A tryptophan flanked by small glycines and alanines marked the binding site on the DNA repair protein RecO from Alphaproteobacteria. Leucines filled out this mostly helical surface, with charged and polar residues around them.

Target sequence: MPEWVADAVIISAKPHGEGSAVVIVLTAENGRHAGLVRGGSSSKMRGILQPGNRVRVSWRARLIDQLGQMQIELINAIPALMLDDALRLAGIASACALLDGTLPEREAQHALYDGTNALFDLMCLDDPDHRWIEGYIRWELGLLNAAGYQLDLTRCAASGAREKLAYVSPKSGCAIALDQAGEYVQRMLTLPVFLGGITNVASDHVSGLNLTGHFLEKRVFAAHNQDLPIQRRRLADMVLSRYNQSAHIE

Starting nanobody: AVQLQASGGGFVQPGGSLRLSCAASGFNSSWYDMGWFRQAPGKEREFVSAIRTIGGSTYYADSVKGRFTISRDNSKNTVYLQMNSLRAEDTATYYCAAIFAIFWNLSKEELYQYWGQGTQVTVSS

Computed backbone of the complex, before any changes:
């Protein structure tokens, strides 16, 4: 009888049938893994099954390729620690949607599991300047790498230079030195300073989300004939809106 | 299993040099930034240096700036700490550590997930 017990992150929970939910978790050894939670649609269980929560999962099935059943025990209610912070909640929702939309089923994800927990821990810290968004963008670069789309941000694709990197080619995902963009500068993505760029734009957060969002949309989700998840678009829209509000000077 | 193996420590006279190495295995190094910390007897562990996997930016504690240089060889999955102009106060056990590459502050030891066993550096005449 196939079974496992592991700590996990809830990444999706949806009602199924009468009173049940289909839950998708991220685990280190068993990867993205779905299961049925009986009673999972109840108001009590909806709080436990919130995407972003850390839980202990006991999964069991008669056959390995079946959906199976999960017993879930709450370890840490991560979104509950930030209920008054809509931007951080949008970050958690975005990360969960991306994990659900990109990861293969039941393949080990030790680094991404550790990285996702680290990201959520970072987002729980006192952070009035929202520096966690920089970490979120780096986390998306890790997700792109896991999906086979590692960007090369360490040297200019044209010259090999490691300094004065300003752009990223939207086609190749390679860094481009300031003096190598030429007439194509309008078609380039901005390399944020926190990722090794020299261009001091008004918001590295906006530029970083545009960078990673481009490759997630055009290389990862488009390959499956899917759009970028609404939760990720919403996060990007909220970050842009925040920047536009703070950029006004009267 | 993730393992970090620090080596290269030893006994050296003031003004001398040592090169520490940290070999990593059991994980994809592109997901991790790497740092060096040290702990002298009776003192708290303190940040020494760190290097980012993306962009290659380096960071140093004020006490070692200009004397220590961190570098990374991804082909060998190894991080180096070149220590020059060593002083008696550099005597400590030096630890390498790995942190998932999402944090903006690499000097916070509590954020590091994996730690090596350390290597002893003794600076004395």
């Amino acid at each position: 009888m196939p079974e496992w017990v592991a700590d996990a992150v809830i990444i999706s929970a949806k009602p199924h049938g009468e009173g049940s939910a289909v839950v998708i978790v991220l685990t280190a050894e068993n990867g993205r893994h779905a299961g049925l939670v009986r009673g999972g649609s109840s108001s009590k269980m909806r709080g436990i099954l919130q995407p972003g929560n850390r839980v202990r999962v006991s999964w069991r099935a008669r056959l390995i390729d079946q959906l199976g059943q999960m017993q879930i025990e709450l370890i840490n209610a991560i979104p509950a620690l930030m209920l008054d912070d809509a931007l951080r909640l949008a970050g958690i929702a975005s990360a969960c949607a991306l994990l659900d939309g990109t990861l293969p089923e039941r393949e080990a994800q030790h680094a991404l599991y550790d990285g996702t927990n680290a990201l959520f821990d970072l987002m729980c810290l006192d952070d009035p300047d929202h520096r966690w968004i920089e970490g979120y963008i780096r986390w998306e670069l890790g997700l792109l790498n896991a999906a086979g789309y590692q960007l090369d941000l360490t040297r200019c694709a044209a010259s090999g230079a490691r300094e004065k990197l300003a752009y990223v080619s939207p086609k190749s995902g390679c860094a481009i030195a300031l003096d190598q963009a030429g007439e194509y500068v309008q078609r380039m993505l901005t390399l944020p300073v926190f990722l090794g760029g020299i261009t001091n734009v008004a918001s590295d957060h906006v530029s970083g989300l545009n960078l990673t969002g481009h490759f997630l949309e055009k290389r990862v989700f488009a390959a499956h004939n899917q759009d970028l998840p609404i939760q990720r678009r919403r996060l990007a829209d909220m970050v842009l809106s925040r920047y536009n509000q703070s950029a006004h000077i009267e | 299993a993730v393992q970090l193996q620090a080596s290269g420590g030893g006994f050296v006279q003031p003004g001398g040099s040592l090169r520490l190495s940290c070999a990593a295995s059991g994980f994809n190094s592109s997901w991790y930034d790497m740092g060096w910390f040290r702990q002298a007897p009776g003192k708290e562990r303190e940040f020494v240096s760190a290097i980012r996997t993306i962009g290659g930016s380096t960071y140093y504690a004020d006490s070692v700036k200009g004397r220590f240089t961190i570098s990374r060889d991804n082909s060998k999955n190894t991080v180096y700490l070149q220590m020059n102009s060593l002083r008696a106060e550099d005597t400590a056990t030096y630890y390498c550590a790995a942190i998932f590459a999402i944090f903006w502050n690499l000097s916070k030891e509590e954020l590091y997930q994996y730690w090596g066993q350390g290597t002893q550096v003794t600076v004395s005449s």

All structures were computed, and every verdict on binding came from a prediction of the interface rather than a measurement. Numbering ran sequentially along each chain, without an antibody scheme.

## Round 1: p.Tyr32Phe

The CDR1 substitution p.Tyr32Phe was computed to be neutral, and the starting design remained the incumbent. The tyrosine had only grazed target Asp114, and phenylalanine made no stable contact, so the hydroxyl apparently contributed little in this setting.

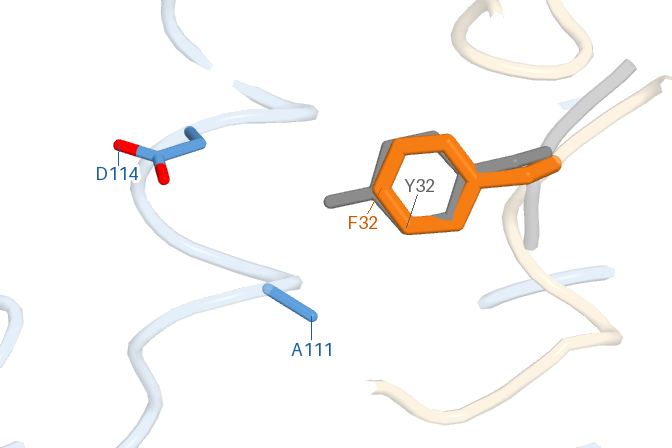
The p.Tyr32Phe site, with the old side chain in gray, the new in orange, and target Ala111 and Asp114 in blue. Throughout, dashed lines are the polar contacts of just the one model drawn; the text follows the consensus of the predictions, so the two can differ.

## Round 2: p.Trp31Phe

With p.Trp31Phe in CDR1, the nanobody was far less likely to bind, by the model. Tryptophan had covered target Ala111, Leu112 and Gly142, whereas the variant could not be placed reliably. A smaller rigid ring may have fitted that surface poorly.

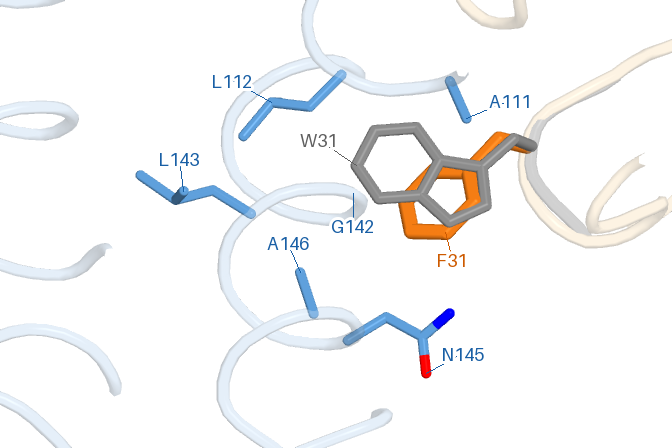
The p.Trp31Phe variant overlaid on the earlier pose, beside target Ala111, Leu112 and Gly142.

## Round 3: p.Asn28Ile and p.Trp104Asp

Pairing p.Asn28Ile in CDR1 with p.Trp104Asp in CDR3 was computed to be strongly unfavorable. Binder Asn28 had brushed target Asn145, and Trp104 had rested against target Leu122 and Arg131. No dependable pose emerged. Trading a broad ring for a short carboxylate plausibly cost packing, but the two effects could not be separated.

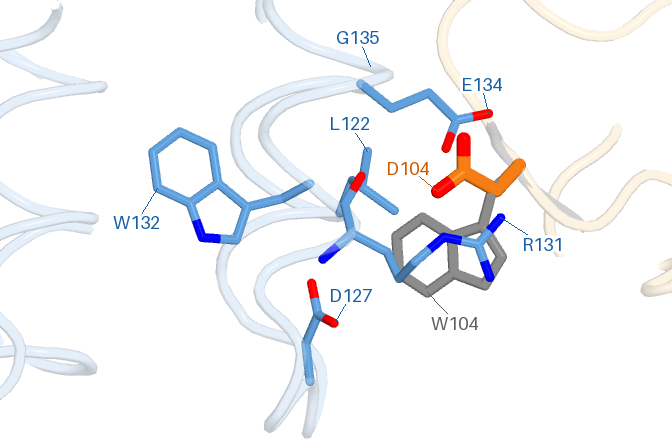
The p.Trp104Asp substitution overlaid on the earlier pose, near target Leu122 and Arg131.

## Round 4: p.Ile102Gln

By the model, p.Ile102Gln in CDR3 made binding much less likely. Isoleucine had nestled among target Ala118, Leu119, Gly135, Arg138 and Trp139, and the variant's placement was uncertain. This largely nonpolar patch probably offered an amide little compensation for shedding water.

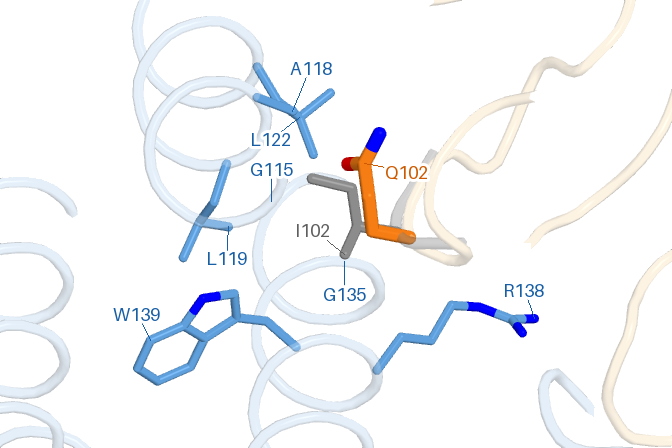
The p.Ile102Gln variant overlaid on the earlier pose, among target Ala118, Leu119 and Trp139.

## Round 5: p.Gly55Asn

In CDR2, p.Gly55Asn was computed to be favorable and entered the incumbent. Glycine had made only glancing contact with target Thr154 and Leu195. Asparagine lay against target Leu153 and hydrogen-bonded to the Leu195 backbone, which likely gave CDR2 a hold on the target's loops.

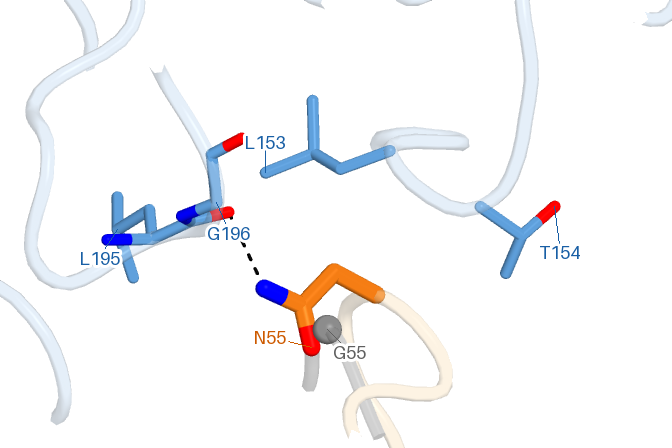
The p.Gly55Asn site with target Leu153, Thr154 and Leu195.

## Round 6: p.Ile102Val

Shortening a CDR3 side chain through p.Ile102Val gave a new incumbent that was more likely to bind, by the model. Valine preserved the contacts with target Ala118, Leu119, Gly135 and Trp139, while binder Trp31 newly reached target Leu143. A smaller residue that stayed nonpolar may have let the surfaces settle closer.

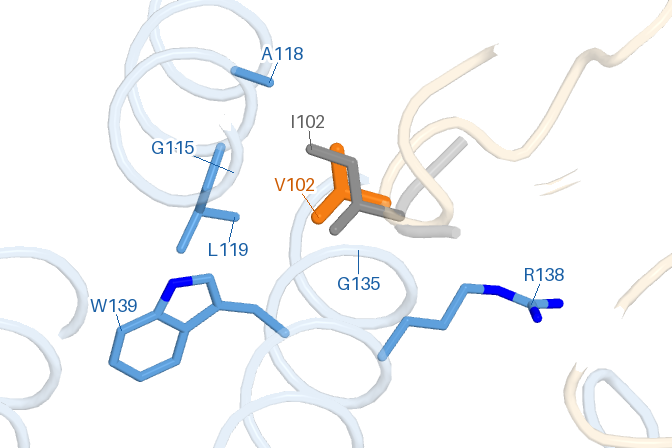
The p.Ile102Val site with target Ala118, Leu119, Gly135 and Trp139.

## Round 7: p.Arg52Glu

The CDR2 charge reversal p.Arg52Glu was computed to be highly unfavorable. Arginine had lain against target Arg138 despite their like charges, and glutamate formed a salt bridge there instead.

CDR1 contacts shifted too. Binder Trp31 exchanged target Trp139 and Leu143 for Asn145 and Ala146, binder Ser30 lost its packing against target Asn145, and binder Tyr32 gained a hydrogen bond to target Asp114. The disturbed packing may have outweighed the new polar interactions.

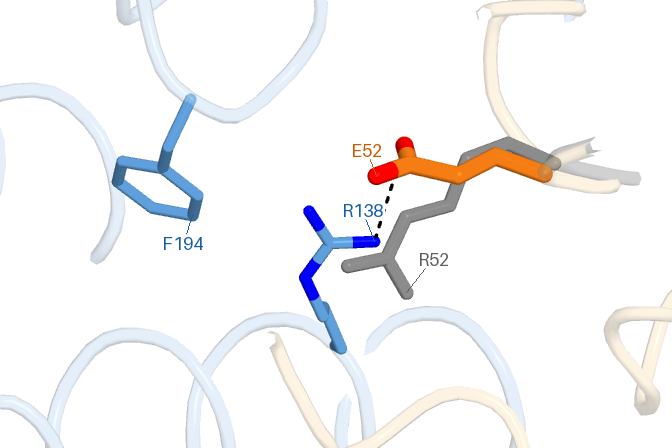
The p.Arg52Glu site with target Arg138 and Phe194.

## Round 8: p.Trp104Gly

Removing a CDR3 side chain with p.Trp104Gly left the design far less likely to bind, by the model. The indole that had met target Leu122 and Arg131 was gone, and no reliable pose was found. This lone substitution showed that the position mattered in itself, probably through its packing, although glycine could also have loosened the loop.

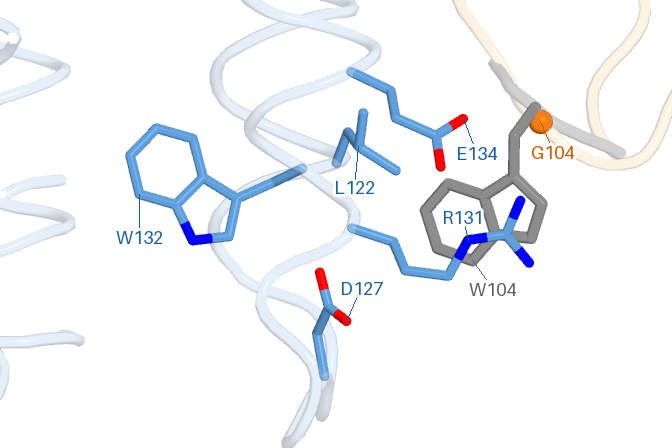
The p.Trp104Gly variant overlaid on the earlier pose, near target Leu122 and Arg131.

## Round 9: p.Arg52Lys

The charge-preserving p.Arg52Lys in CDR2 was computed to be strongly unfavorable. Lysine still lay against target Arg138, and the only contact lost was between binder Trp31 and target Leu143, which hardly explained so large a drop. Together with the glutamate result, this suggested that arginine's flat guanidinium group mattered more than charge alone.

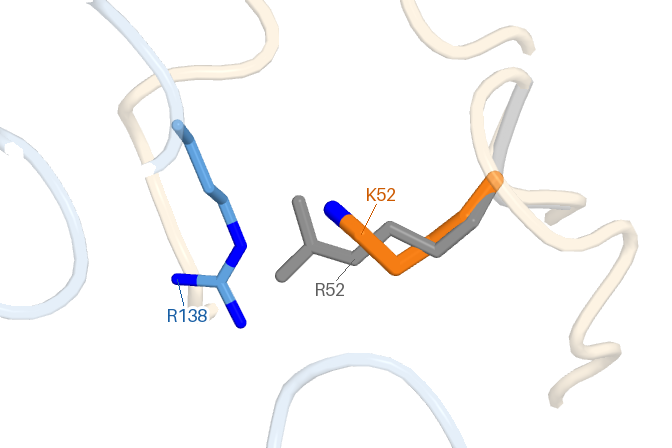
The p.Arg52Lys site with target Arg138.

## Round 10: p.Trp31Met

The model rated the CDR1 variant p.Trp31Met less likely to bind, and tryptophan stayed. Methionine held on to target Ala111, Leu112 and Gly142 but missed Trp139 and Leu143. Binder Ile54 gained target Leu141, while binder Phe103 lost target Leu122. In this background, methionine seemed to cover too little of the hydrophobic patch.

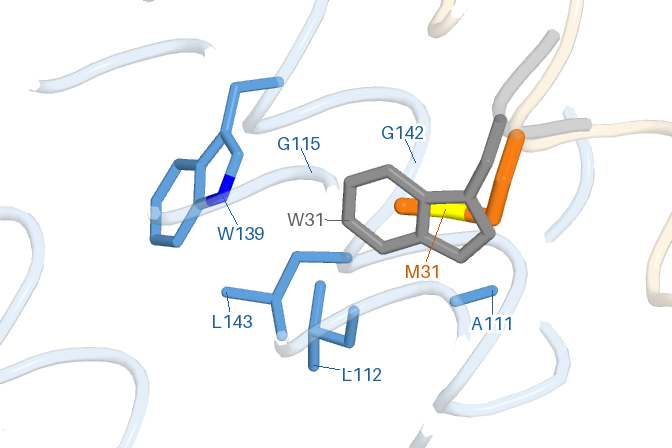
The p.Trp31Met site with target Leu112, Trp139 and Leu143.

## Round 11: p.Phe100Pro and p.Phe103Tyr

Together, p.Phe100Pro and p.Phe103Tyr in CDR3 were computed to be favorable, and both were carried forward. Binder Phe100 had spanned target Asp114, Gly115 and Ala118, of which proline touched only Ala118. Binder Tyr103 kept its predecessor's contacts with target Ala118 and Leu122.

Binder Tyr32 now met target Ala111 and hydrogen-bonded to Asp114. Proline may have cleared room for CDR1 or stiffened CDR3, but neither substitution was tested alone.

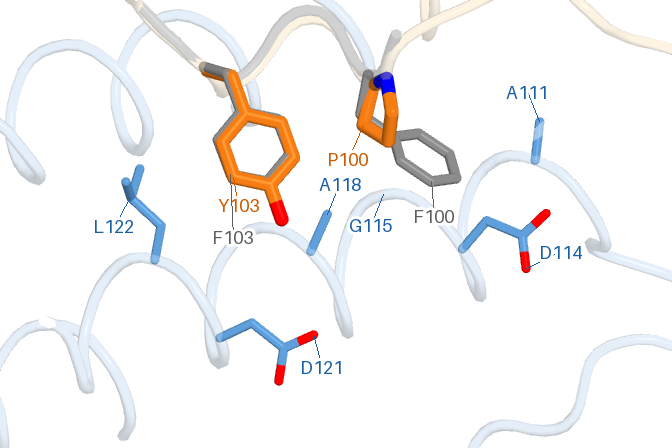
The p.Phe100Pro and p.Phe103Tyr sites with target Asp114, Ala118 and Leu122.

## Round 12: p.Trp31Met

Repeated on the new incumbent, p.Trp31Met made binding more likely, by the model, and was kept. Methionine gave up target Leu143 but retained Ala111, Leu112, Trp139 and Gly142 and added Gly115. Binder Tyr32 gained packing against target Asp114, as did binder Asn55 against target Leu195.

Only the CDR3 pair distinguished this from round 10. Binder Phe100 had previously contacted target Gly115, so its removal may have opened space that a flexible methionine could use.

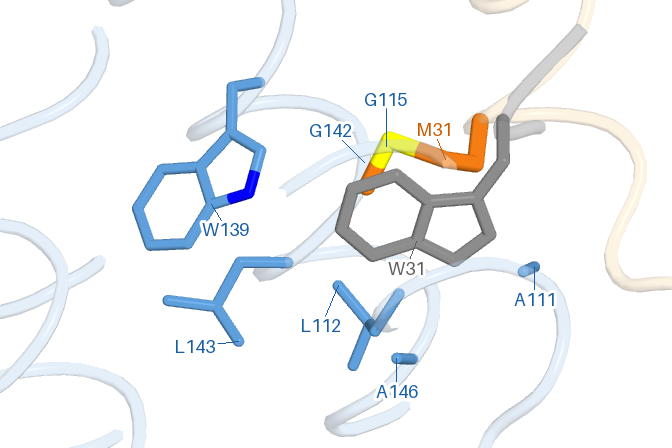
The p.Trp31Met site with target Gly115, Trp139 and Gly142.

## Round 13: p.Ser30Gln

Lengthening a CDR1 side chain with p.Ser30Gln left predicted binding about the same, and the incumbent stood. Serine had hydrogen-bonded to target Asn145 and Gln150. Glutamine leaned on both and bonded to the backbone of target Leu151 instead, while binder Ile54 picked up target Leu141. The trade appeared to be even.

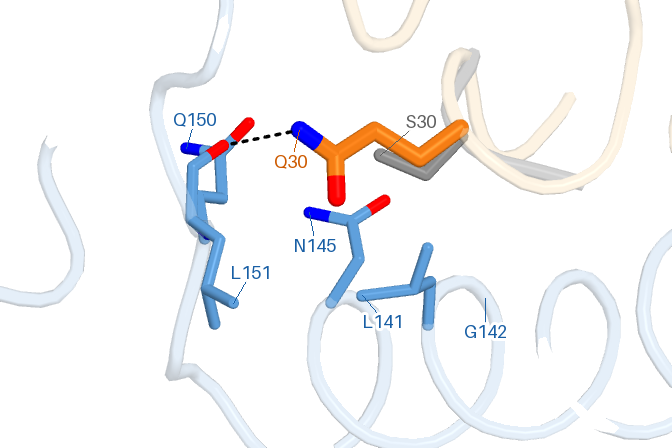
The p.Ser30Gln site with target Asn145, Gln150 and Leu151.

## Round 14: p.Tyr32Leu and p.Asn55Tyr

Combining p.Tyr32Leu in CDR1 with p.Asn55Tyr in CDR2 was computed to be unfavorable. Leucine had no lasting contact where tyrosine had engaged target Ala111 and Asp114. The nanobody adopted another pose, with residue 55 leaving target Leu153 and Leu195 for Asp114, Ala118 and a hydrogen bond to Asn117. Losing either polar anchor could have prompted the move.

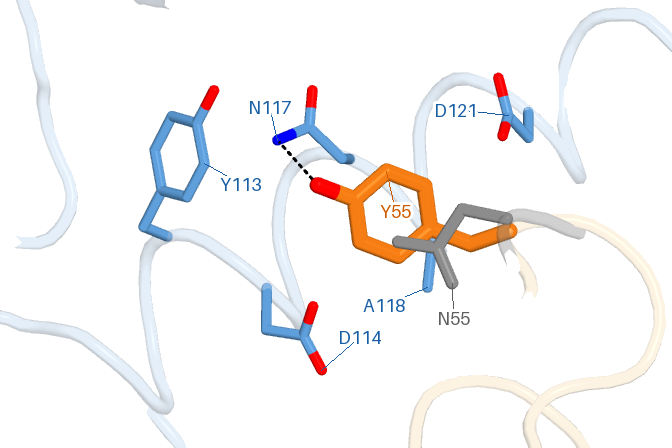
The p.Asn55Tyr site with the old binder overlaid on the new pose, near target Asp114, Asn117 and Ala118.

## Round 15: p.Met31Trp and p.Val102Ser

A design carrying the CDR1 reversion p.Met31Trp and p.Val102Ser in CDR3 was less likely to bind, by the model. Serine kept only target Gly135, losing Ala118, Leu119 and Trp139. Tryptophan swapped target Gly115 for Leu143, binder Tyr32 lost target Asp114, and binder Asn55 lost its packing against target Leu195. Round 12 implied a cost for the reversion alone, so serine's share was uncertain.

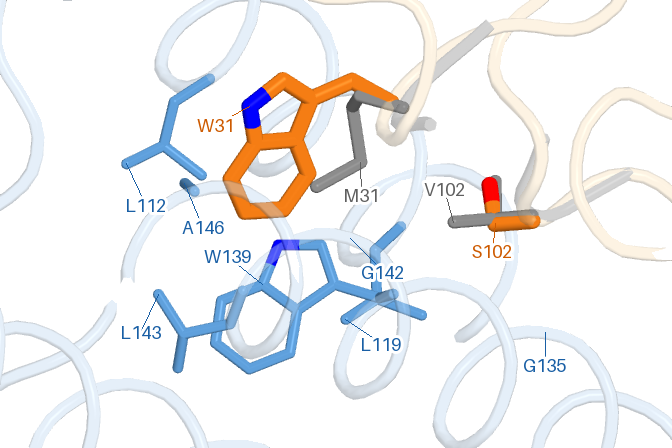
The p.Met31Trp and p.Val102Ser sites with target Leu119, Gly135, Trp139 and Leu143.

## Round 16: p.Tyr103Pro

In CDR3, p.Tyr103Pro was computed to be unfavorable. Tyrosine had covered target Ala118 and Leu122, whereas proline found no stable partner and the pose changed. The missing aromatic surface or a constrained backbone may have been responsible.

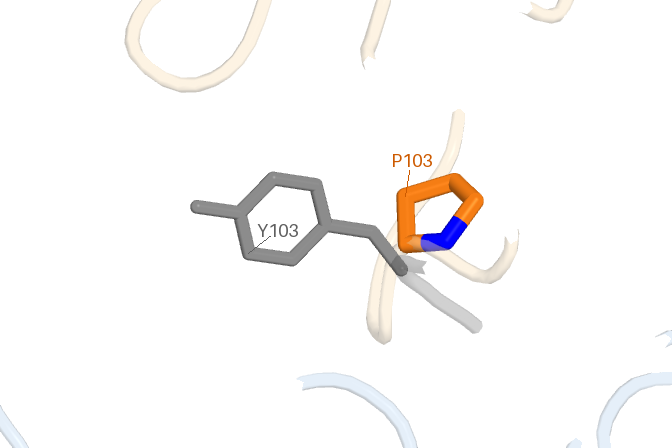
The p.Tyr103Pro site with the old binder overlaid on the new pose.

## Round 17: p.Met31Leu and p.Trp104Ser

By the model, p.Met31Leu in CDR1 with p.Trp104Ser in CDR3 made binding far less likely. Branched leucine kept target Ala111, Leu112 and Gly142 but missed Gly115 and Trp139. Serine hydrogen-bonded to target Arg138 in place of the packing against Leu122 and Arg131. Binder Arg52 and Tyr103 also lost their packing against target Arg138 and Leu122, respectively. The result fitted a need for Trp104, though leucine may have contributed.

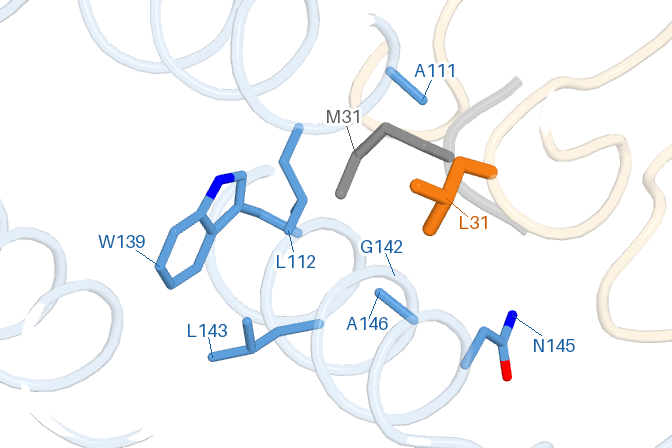
The p.Met31Leu site with target Ala111, Leu112, Trp139 and Gly142.

## The resulting design

The best design came from round 12 and carried p.Trp31Met, p.Gly55Asn, p.Phe100Pro, p.Ile102Val and p.Phe103Tyr. By the model, it was far more likely to bind than the start, and its interface was predicted with confidence.

Final sequence: AVQLQASGGGFVQPGGSLRLSCAASGFNSSMYDMGWFRQAPGKEREFVSAIRTINGSTYYADSVKGRFTISRDNSKNTVYLQMNSLRAEDTATYYCAAIPAVYWNLSKEELYQYWGQGTQVTVSS

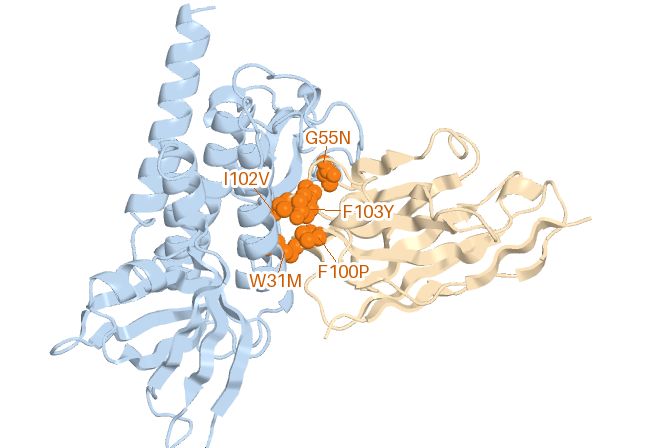
The final complex, with the target in pale blue, the binder in pale orange and the substituted side chains as orange spheres.

The predictions favored a closely fitted nonpolar center, with binder Met31 and Val102 both meeting target Trp139. Position 102 was best served by a compact hydrophobic residue, and methionine surpassed tryptophan at 31 only once Pro100 and Tyr103 were present. Alongside, the model preferred an aromatic ring at binder 103 and tryptophan at 104 over target Leu122, and arginine at binder 52 against target Arg138. Binder Asn55 and Tyr32 supplied hydrogen bonds to the target's Leu195 backbone and Asp114, while binder position 30 accepted serine or glutamine.

The predictions argued against phenylalanine at binder 31, a polar residue at 102, proline at 103 and small residues at 104. They also disfavored replacing Arg52 with lysine or glutamate, even when the latter made a salt bridge.